Scientist: The binder covers a patch of strand edge and loops on the biotin carboxyl carrier protein of acetyl-CoA carboxylase from Gemmataceae.

The target sequence is: MSRHDLSEIDLRQGEQRICLRRGGPTGPPAVPPNVTENPTAAALPAPKAVEAAPPPAPPRQLHEIKSPTVGTFYAQEKPGSPPYVTVGSRVTPTTIVCQIEAMKIFNEITADCSGVIVEVCVQNKQFVEYGTVLFRVDPNA

The starting minibinder is: GPFYVNPNESAAEEFDIDGETLRFFAAARREDDRLHVELRDEDGNLLLLHIFELADGRPKRQRARRRDDGRTLEIIIEVDRDGRVEVSLRPRN

A model of the two together, with the target as the first chain:
């Protein structure tokens, strides 16, 4: 009889209850149907936290790594290579985070800061201009 | 060898790259703790514009590679904490 395992899971969930489910209806299962029309969101419990979801704004001191030039953003050194960094990567000032190509010049962009990448703001092969935010870094992570 | 550009100045220098003399123009413009560095070729084409953030007092370094007609030129821009720029160019070998 394995009920004890459930307790353990509940502990974990207590934290997650935050939202996901709570956003669910407290009362009425507005969804009469478990038949929640699977094709509709109901099918998979909207794991979505509600729109208030963005965690409280990240610390206002996020550092933005901005494009120093106009060109095409590349997240990796060569096609097929792994990206230089991804969300969760720790960077130091000399860590190369991307390259930006213009007129046959491939500019290796370093983070010029320390911290953890919390957002990659552009996509591979996206055209960028001076000042375009490329990454956001949490220096206190 | 490298050539130097002080904040709010520009400089031009010739480099011998693979038997060719190439001319490059660098300009630095400082606004508070930000230093805008441009590198242009002799036709005026902007090859690189980089903004260095100097507020943390650390030297900065930017590396870039130019690939043209099968040749590769490595460009290194170094900036000291006072905003003095050192530009080095060398062929990839």
């Amino acid at each position: 009889m394995s009920r004890h395992d459930l307790s353990e899971i509940d502990l974990r969930q207590g934290e997650q209850r935050i939202c996901l489910r709570r956003g669910g209806p407290t009362g009425p299962p507005a969804v009469p149907p478990n038949v929640t029309e699977n094709p509709t969101a109901a099918a998979l419990p909207a794991p979505k936290a509600v729109e208030a979801a963005p965690p409280p704004a990240p610390p206002r001191q996020l550092h933005e790594i901005k494009s120093p030039t106009v060109g095409t953003f590349y997240a990796q050194e060569k096609p097929g290579s792994p990206p230089y960094v991804t969300v969760g990567s720790r960077v130091t000032p000399t860590t190369i985070v991307c390259q930006i190509e213009a007129m046959k010049i491939f500019n290796e962009i370093t983070a010029d800061c320390s911290g953890v990448i919390v957002e990659v703001c552009v996509q591979n092969k996206q055209f960028v201009e001076y000042g375009t935010v490329l990454f956001r870094v949490d220096p206190n992570a | 060898g490298p050539f130097y550009v002080n904040p709010n100045e520009s400089a031009a220098e010739e480099f011998d790259i693979d038997g060719e003399t190439l001319r490059f123009f660098a300009a630095a413009r400082r606004e508070d703790d930000r230093l805008h560095v441009e590198l242009r070729d002799e036709d005026g084409n902007l090859l690189l514009l980089h903004i260095f953030e100097l507020a943390d007092g650390r030297p900065k370094r930017q590396r870039a590679r130019r690939r043209d007609d099968g040749r590769t030129l490595e460009i290194i821009i170094e900036v000291d904490r006072d905003g003095r720029v050192e530009v080095s160019l060398r062929p990839r070998n």

How do they meet?

Colleague: Structures and outcomes here are computed, not measured, with binding changes reflecting how a predictive model rates each interface. Binder Arg63, Arg65 and Arg67 form backbone hydrogen bonds with target Glu108, Phe106 and Lys104, while His50 on the neighboring binder strand rests against target Pro68.

Scientist: What does A64T do?

Colleague: It is expected to reduce affinity. Binder Ala64 sits against target Asn107, and with threonine no reliable pose emerges. A branched side chain may crowd the paired strands.

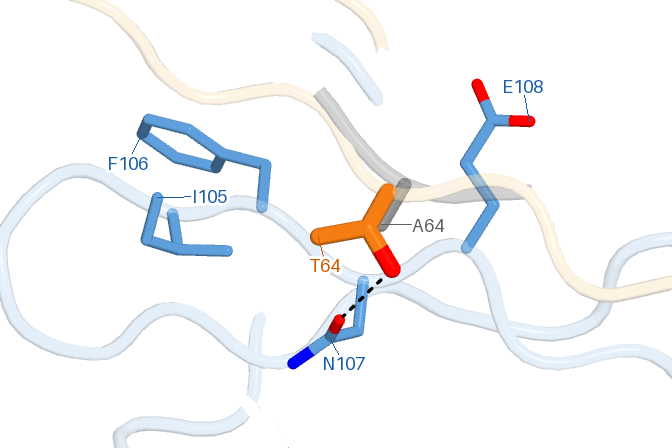
A64T near target Ile105 through Glu108, with the old side chain gray, the new one orange and target residues blue. Throughout, dashed lines are the polar contacts of just the one model drawn; a bond that most other predictions lack is treated as absent in the text.

Scientist: And H50L with R65L?

Colleague: This pair is expected to enhance affinity and becomes the working design. The pose shifts, and binder Leu50 touches target Thr69 as well as Pro68, a plausible home for a nonpolar group. Leu65 keeps its backbone bond but gives up arginine's salt bridge to target Glu108. Neither edit can be credited alone.

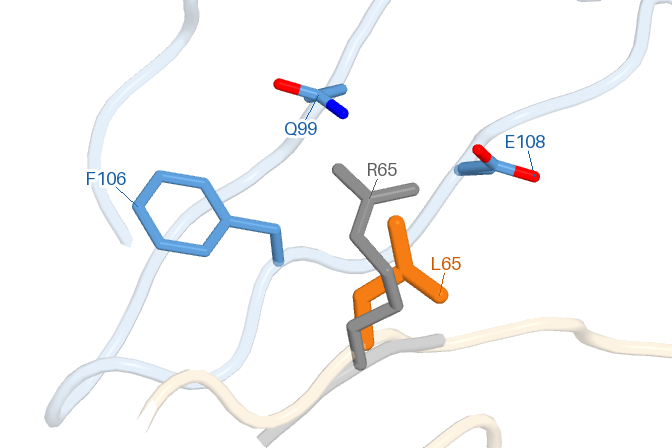
R65L beside target Gln99, Phe106 and Glu108.

Scientist: What about L65F on top of that?

Colleague: Predicted affinity rises, so Phe65 is carried forward. The binder repositions, keeping the backbone bond to target Phe106, and the ring now lies against target Glu108. It probably covers that side chain's carbon stem better than leucine does.

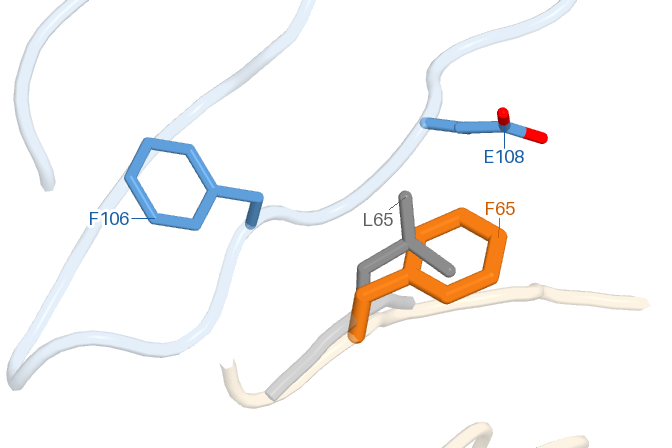
L65F with target Phe106 and Glu108.

Scientist: R63N with A64S?

Colleague: A large drop in affinity is expected. No dependable pose remains. Asparagine cannot reproduce binder Arg63's salt bridge to target Glu108, and serine puts a hydroxyl where alanine meets target Asn107. Either could matter.

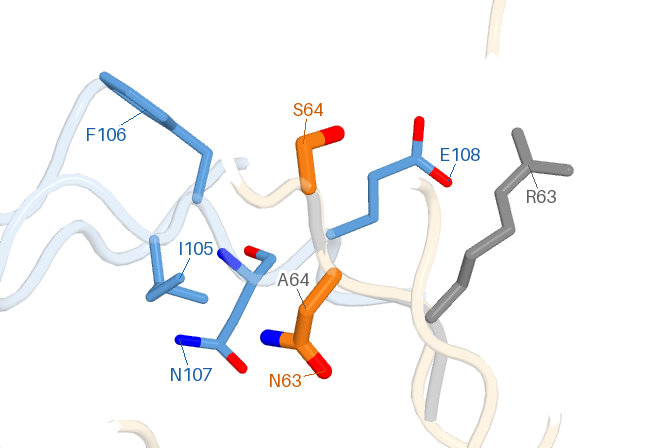
R63N and A64S overlaid on the earlier pose, near target Ile105 through Glu108.

Scientist: How does R61H fare?

Colleague: It is expected to reduce affinity sharply, leaving the binder's placement uncertain. Binder Arg61 has no consistent target contact, so the contacts don't explain this.

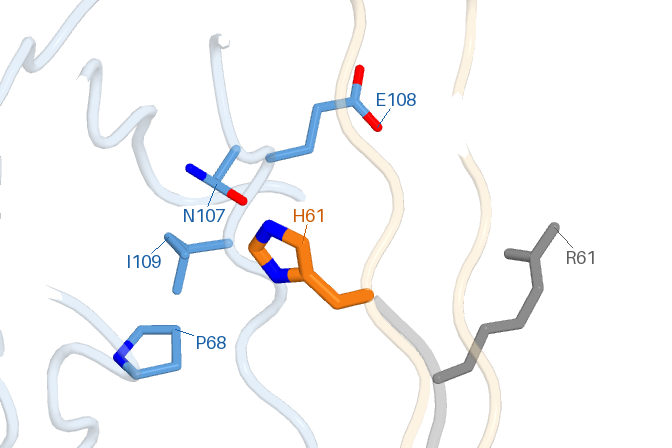
R61H overlaid on the earlier pose, near target Pro68, Asn107, Glu108 and Ile109.

Scientist: A64Y and R67M?

Colleague: Expected affinity falls steeply, with no convincing pose. Tyrosine may not fit where binder Ala64 meets target Asn107. Methionine could in principle keep Arg67's backbone bond to target Lys104, but its effect isn't isolated.

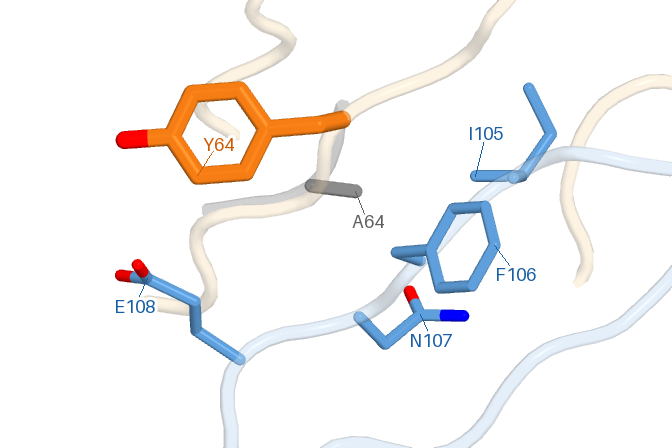
A64Y overlaid on the earlier pose, near target Ile105 through Glu108.

Scientist: What happens with L48K and I51L?

Colleague: They are expected to reduce affinity. Binder position 48 trades packing on target Ile105 for a hydrogen bond to Asn107. Leu51 retains the backbone bond to target Pro68 but loses contact with Tyr130, as does binder Glu53. New contacts around target Asp112 apparently don't compensate.

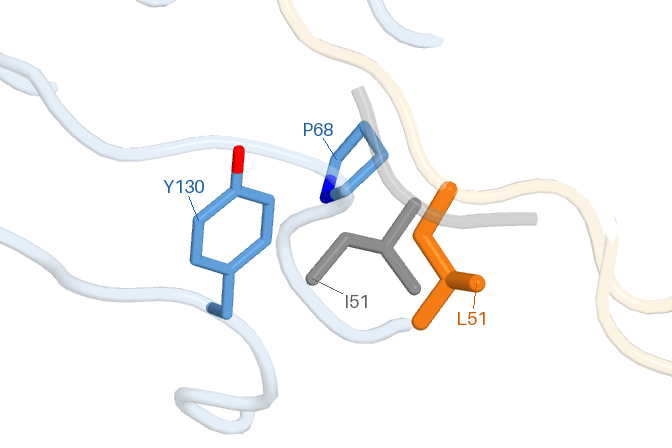
I51L with target Pro68 and Tyr130.

Scientist: L46I with A64I?

Colleague: The prediction is much lower affinity, without a trustworthy pose. In the working design, binder Leu46 leans on target Met103, and Ala64 on Asn107. Branching at 64 may again be awkward, though the loop edit could contribute.

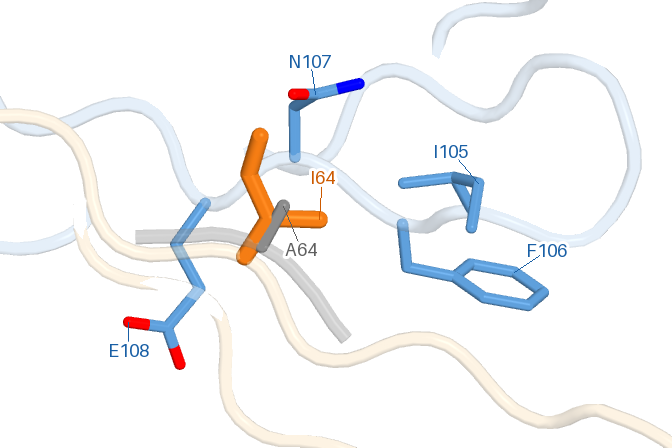
A64I overlaid on the earlier pose, near target Ile105 through Glu108.

Scientist: And L50F with R66N?

Colleague: Affinity is expected to decline. Binder Phe50 reaches beyond target Pro68 to Thr69, Asn107 and Ile109, but the short Asn66 only grazes Lys104 and Ile105. Binder Leu48 also leaves Ile105, although Ile75 moves in. Broader contact in one spot may not offset looser packing in another.

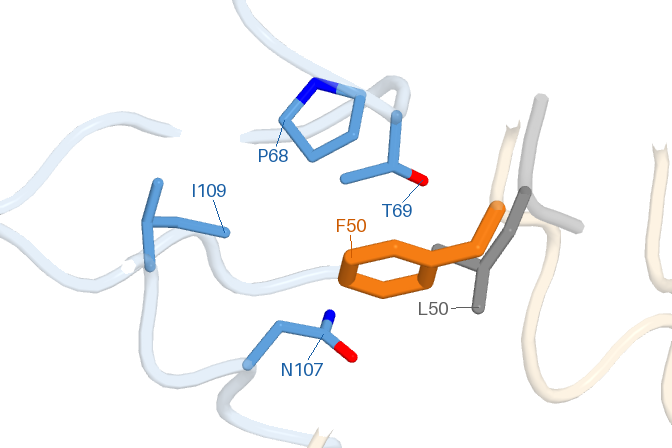
L50F among target Pro68, Thr69, Asn107 and Ile109.

Scientist: L49H and L50D?

Colleague: These are expected to reduce affinity greatly, and no credible pose is found. Binder Leu49 bonds to target Thr69 through its backbone, while Leu50 covers Pro68. Burying aspartate's charge against proline is probably costly, though histidine may share the blame.

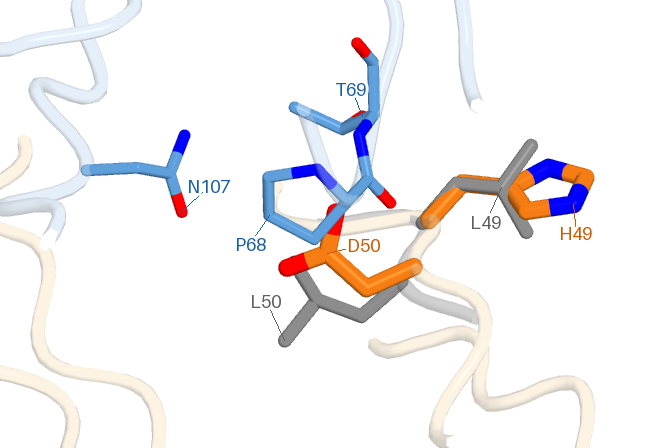
L49H and L50D overlaid on the earlier pose, near target Pro68, Thr69 and Asn107.

Scientist: What of I51A with R58Q?

Colleague: Lower affinity is expected. Binder Ala51 still bonds to target Pro68 and touches Tyr130, but offers less nonpolar surface. Neutral Gln58 loses the salt bridge to target Asp112. Binder Leu49 gains contact with Tyr130, while Glu53 loses its hydrogen bond there.

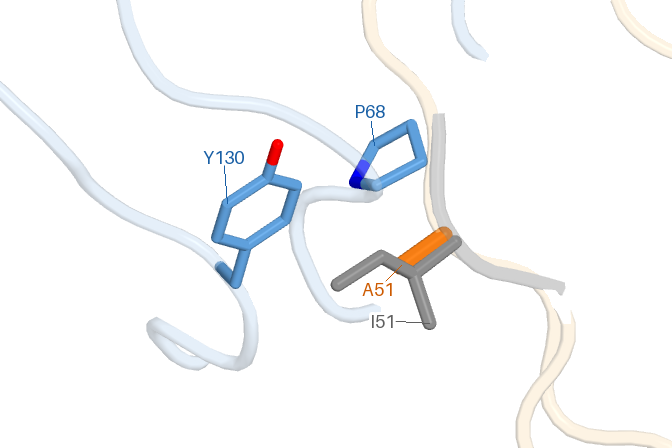
I51A with target Pro68 and Tyr130.

Scientist: R66F alone?

Colleague: That is expected to reduce affinity. The ring touches target Lys104 as well as Ile105, yet binder Leu48 loses its hold on Ile105. Arginine's long, flexible chain may share this space more easily.

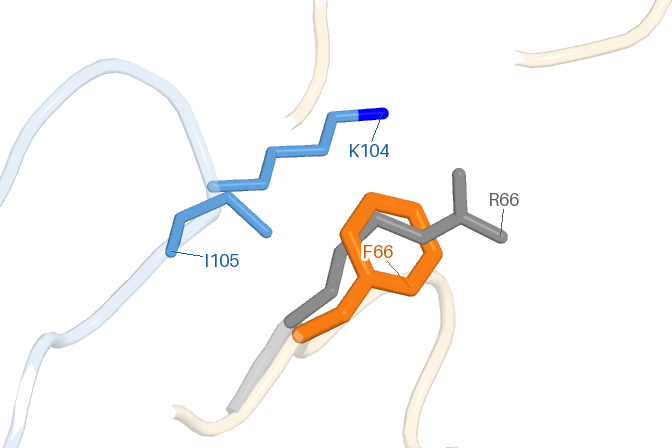
R66F against target Lys104 and Ile105.

Scientist: L48Q with Q62H?

Colleague: Together they are expected to enhance affinity, and both join the working design. Binder Gln48 leaves target Ile105 to hydrogen-bond with Asn107. His62 bonds to and packs against that same asparagine, replacing glutamine's bond to the Glu108 backbone. Binder Arg34 and Arg58 add hydrogen bonds to target Tyr130 and Asp112, respectively. Polar partners suit Asn107's amide, but Lys48 also reached it in a losing variant, so one such bond is no guarantee.

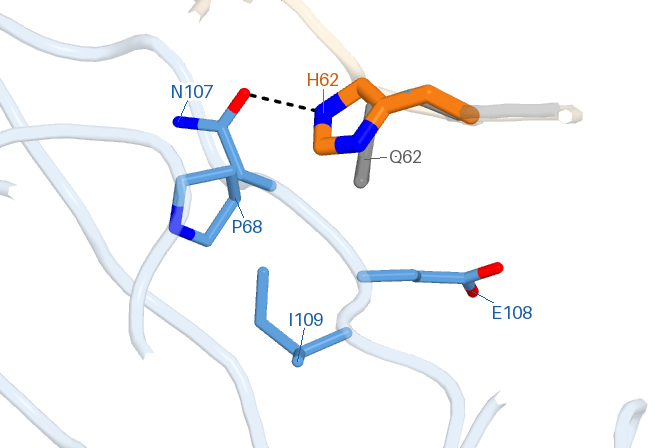
Q62H near target Pro68, Asn107, Glu108 and Ile109, with the old binder overlaid on the new pose.

Scientist: F65L with R66F?

Colleague: A steep loss of affinity is predicted. The pose moves, and binder Leu65 keeps the backbone bond to target Phe106 but no longer covers Glu108, which binder Arg63 now lies against. Phe66 spans target Lys104 and Ile105. The result fits the earlier single edits at both positions.

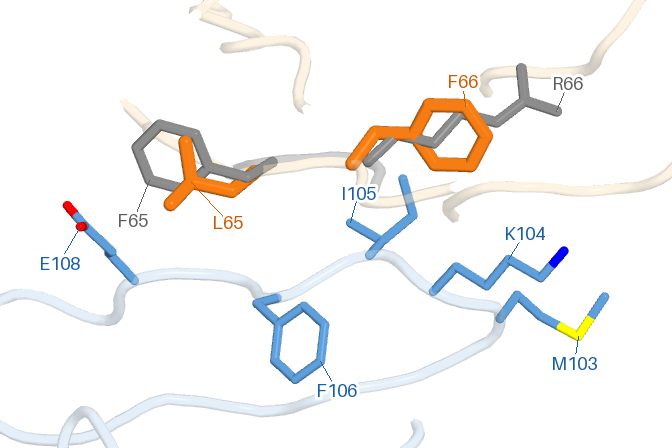
F65L and R66F near target Met103 through Phe106, and Glu108.

Scientist: How about L47Y and L49E?

Colleague: This variant is expected to enhance affinity and becomes the working design. Binder Tyr47 only brushes target Ile105, as leucine did, and Glu49 keeps the backbone bond to target Thr69. The pose shifts, but these contacts leave the gain unexplained.

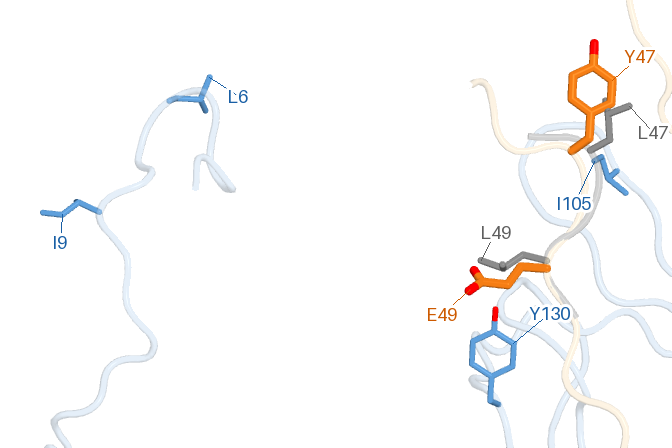
L47Y and L49E with target Leu6, Ile9, Ile105 and Tyr130.

Scientist: And F65L with R66F in this new background?

Colleague: Again they are expected to reduce affinity, though less severely. Position 65 loses its packing on target Glu108, and Phe66 touches the same target residues as arginine. Binder Tyr47 and Gln48 settle against target Ile105, but Arg58's hydrogen bond and Lys60's salt bridge to target Asp112 disappear.

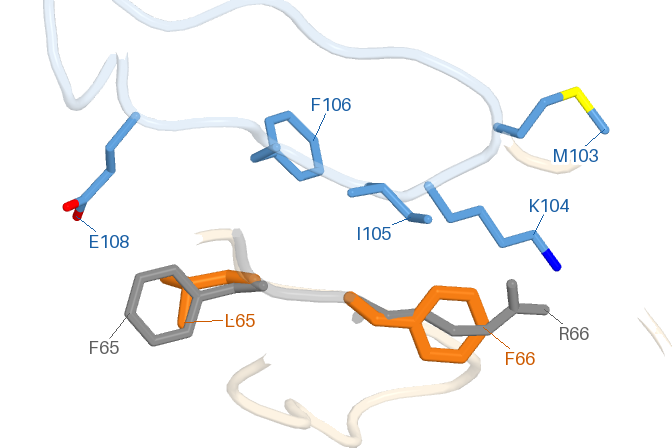
F65L and R66F beside target Met103 through Phe106, and Glu108.

Scientist: H36F with F65L?

Colleague: Predicted affinity drops substantially. Binder position 36 has no lasting target contact either way, while Leu65 again uncovers target Glu108. That supports the ring's value, although an indirect effect of Phe36 is possible.

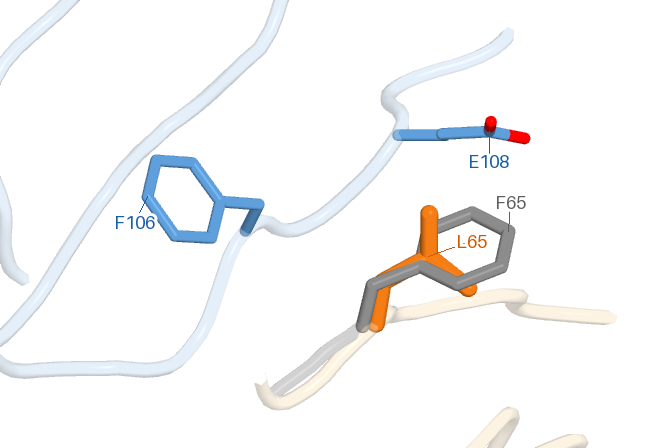
F65L with target Phe106 and Glu108.

Scientist: F25V and V87M?

Colleague: They are expected to reduce affinity. Neither binder position holds a target contact before or after, so the interface offers no explanation. The binder's own packing might be disturbed.

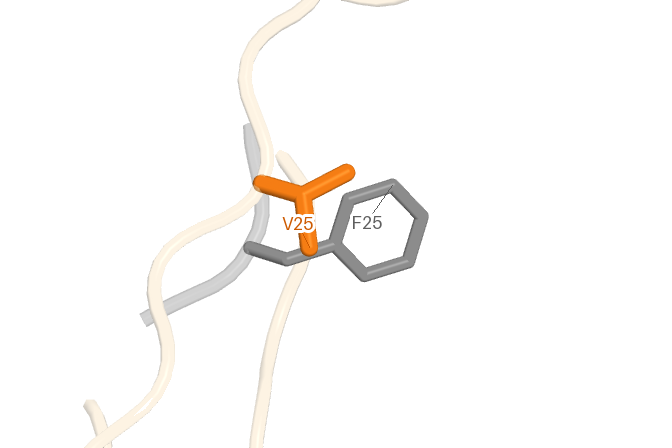
F25V, with no target residue close enough to show.

Scientist: K60E with R63M?

Colleague: A major reduction in affinity is expected, and the pose becomes unreliable. Binder Lys60 and Arg63 form salt bridges with target Asp112 and Glu108. These edits remove both positive charges and introduce a negative one, which probably suits this acidic stretch poorly.

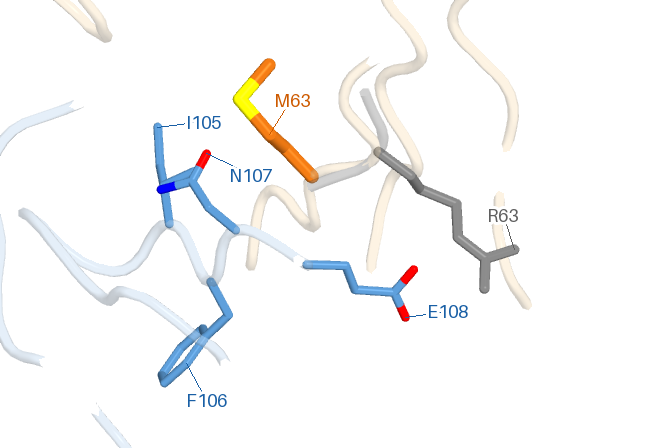
R63M overlaid on the earlier pose, near target Ile105 through Glu108.

Scientist: Which design comes out best overall?

Colleague: The one carrying L47Y, L48Q, L49E, H50L, Q62H and R65F. It has a confidently modelled interface and is expected to enhance affinity greatly over the start.

Its sequence is: GPFYVNPNESAAEEFDIDGETLRFFAAARREDDRLHVELRDEDGNLYQELIFELADGRPKRHRAFRRDDGRTLEIIIEVDRDGRVEVSLRPRN

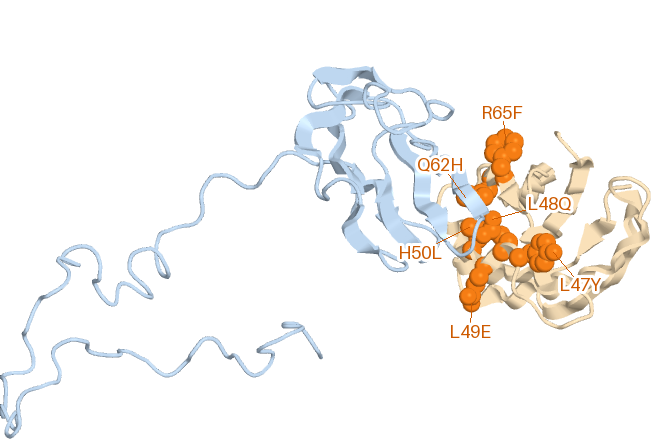
The final complex, with the target pale blue, the binder pale orange and side chains that differ from the start as orange spheres.

Scientist: So what does this target want from a binder?

Colleague: The predictions favor backbone pairing from binder positions 63, 65 and 67 to target Glu108, Phe106 and Lys104, supported by backbone bonds from 49 and 51 to target Thr69 and Pro68. On that frame, they favor an aromatic ring at 65 over target Glu108, alanine at 64 and arginine at 66 beside target Ile105.

Evidence from combined edits points to nonpolar Leu50 and Ile51 against target Pro68 and Tyr130, polar Gln48 and His62 around target Asn107, and positive charges at 58, 60 and 63 facing target Asp112 and Glu108.

The predictions argue against enlarging 64, putting acids at 50 or 60, or replacing Arg66 with phenylalanine. They also caution against treating a binder residue such as Arg61 as free to change simply because it makes no steady contact with the target.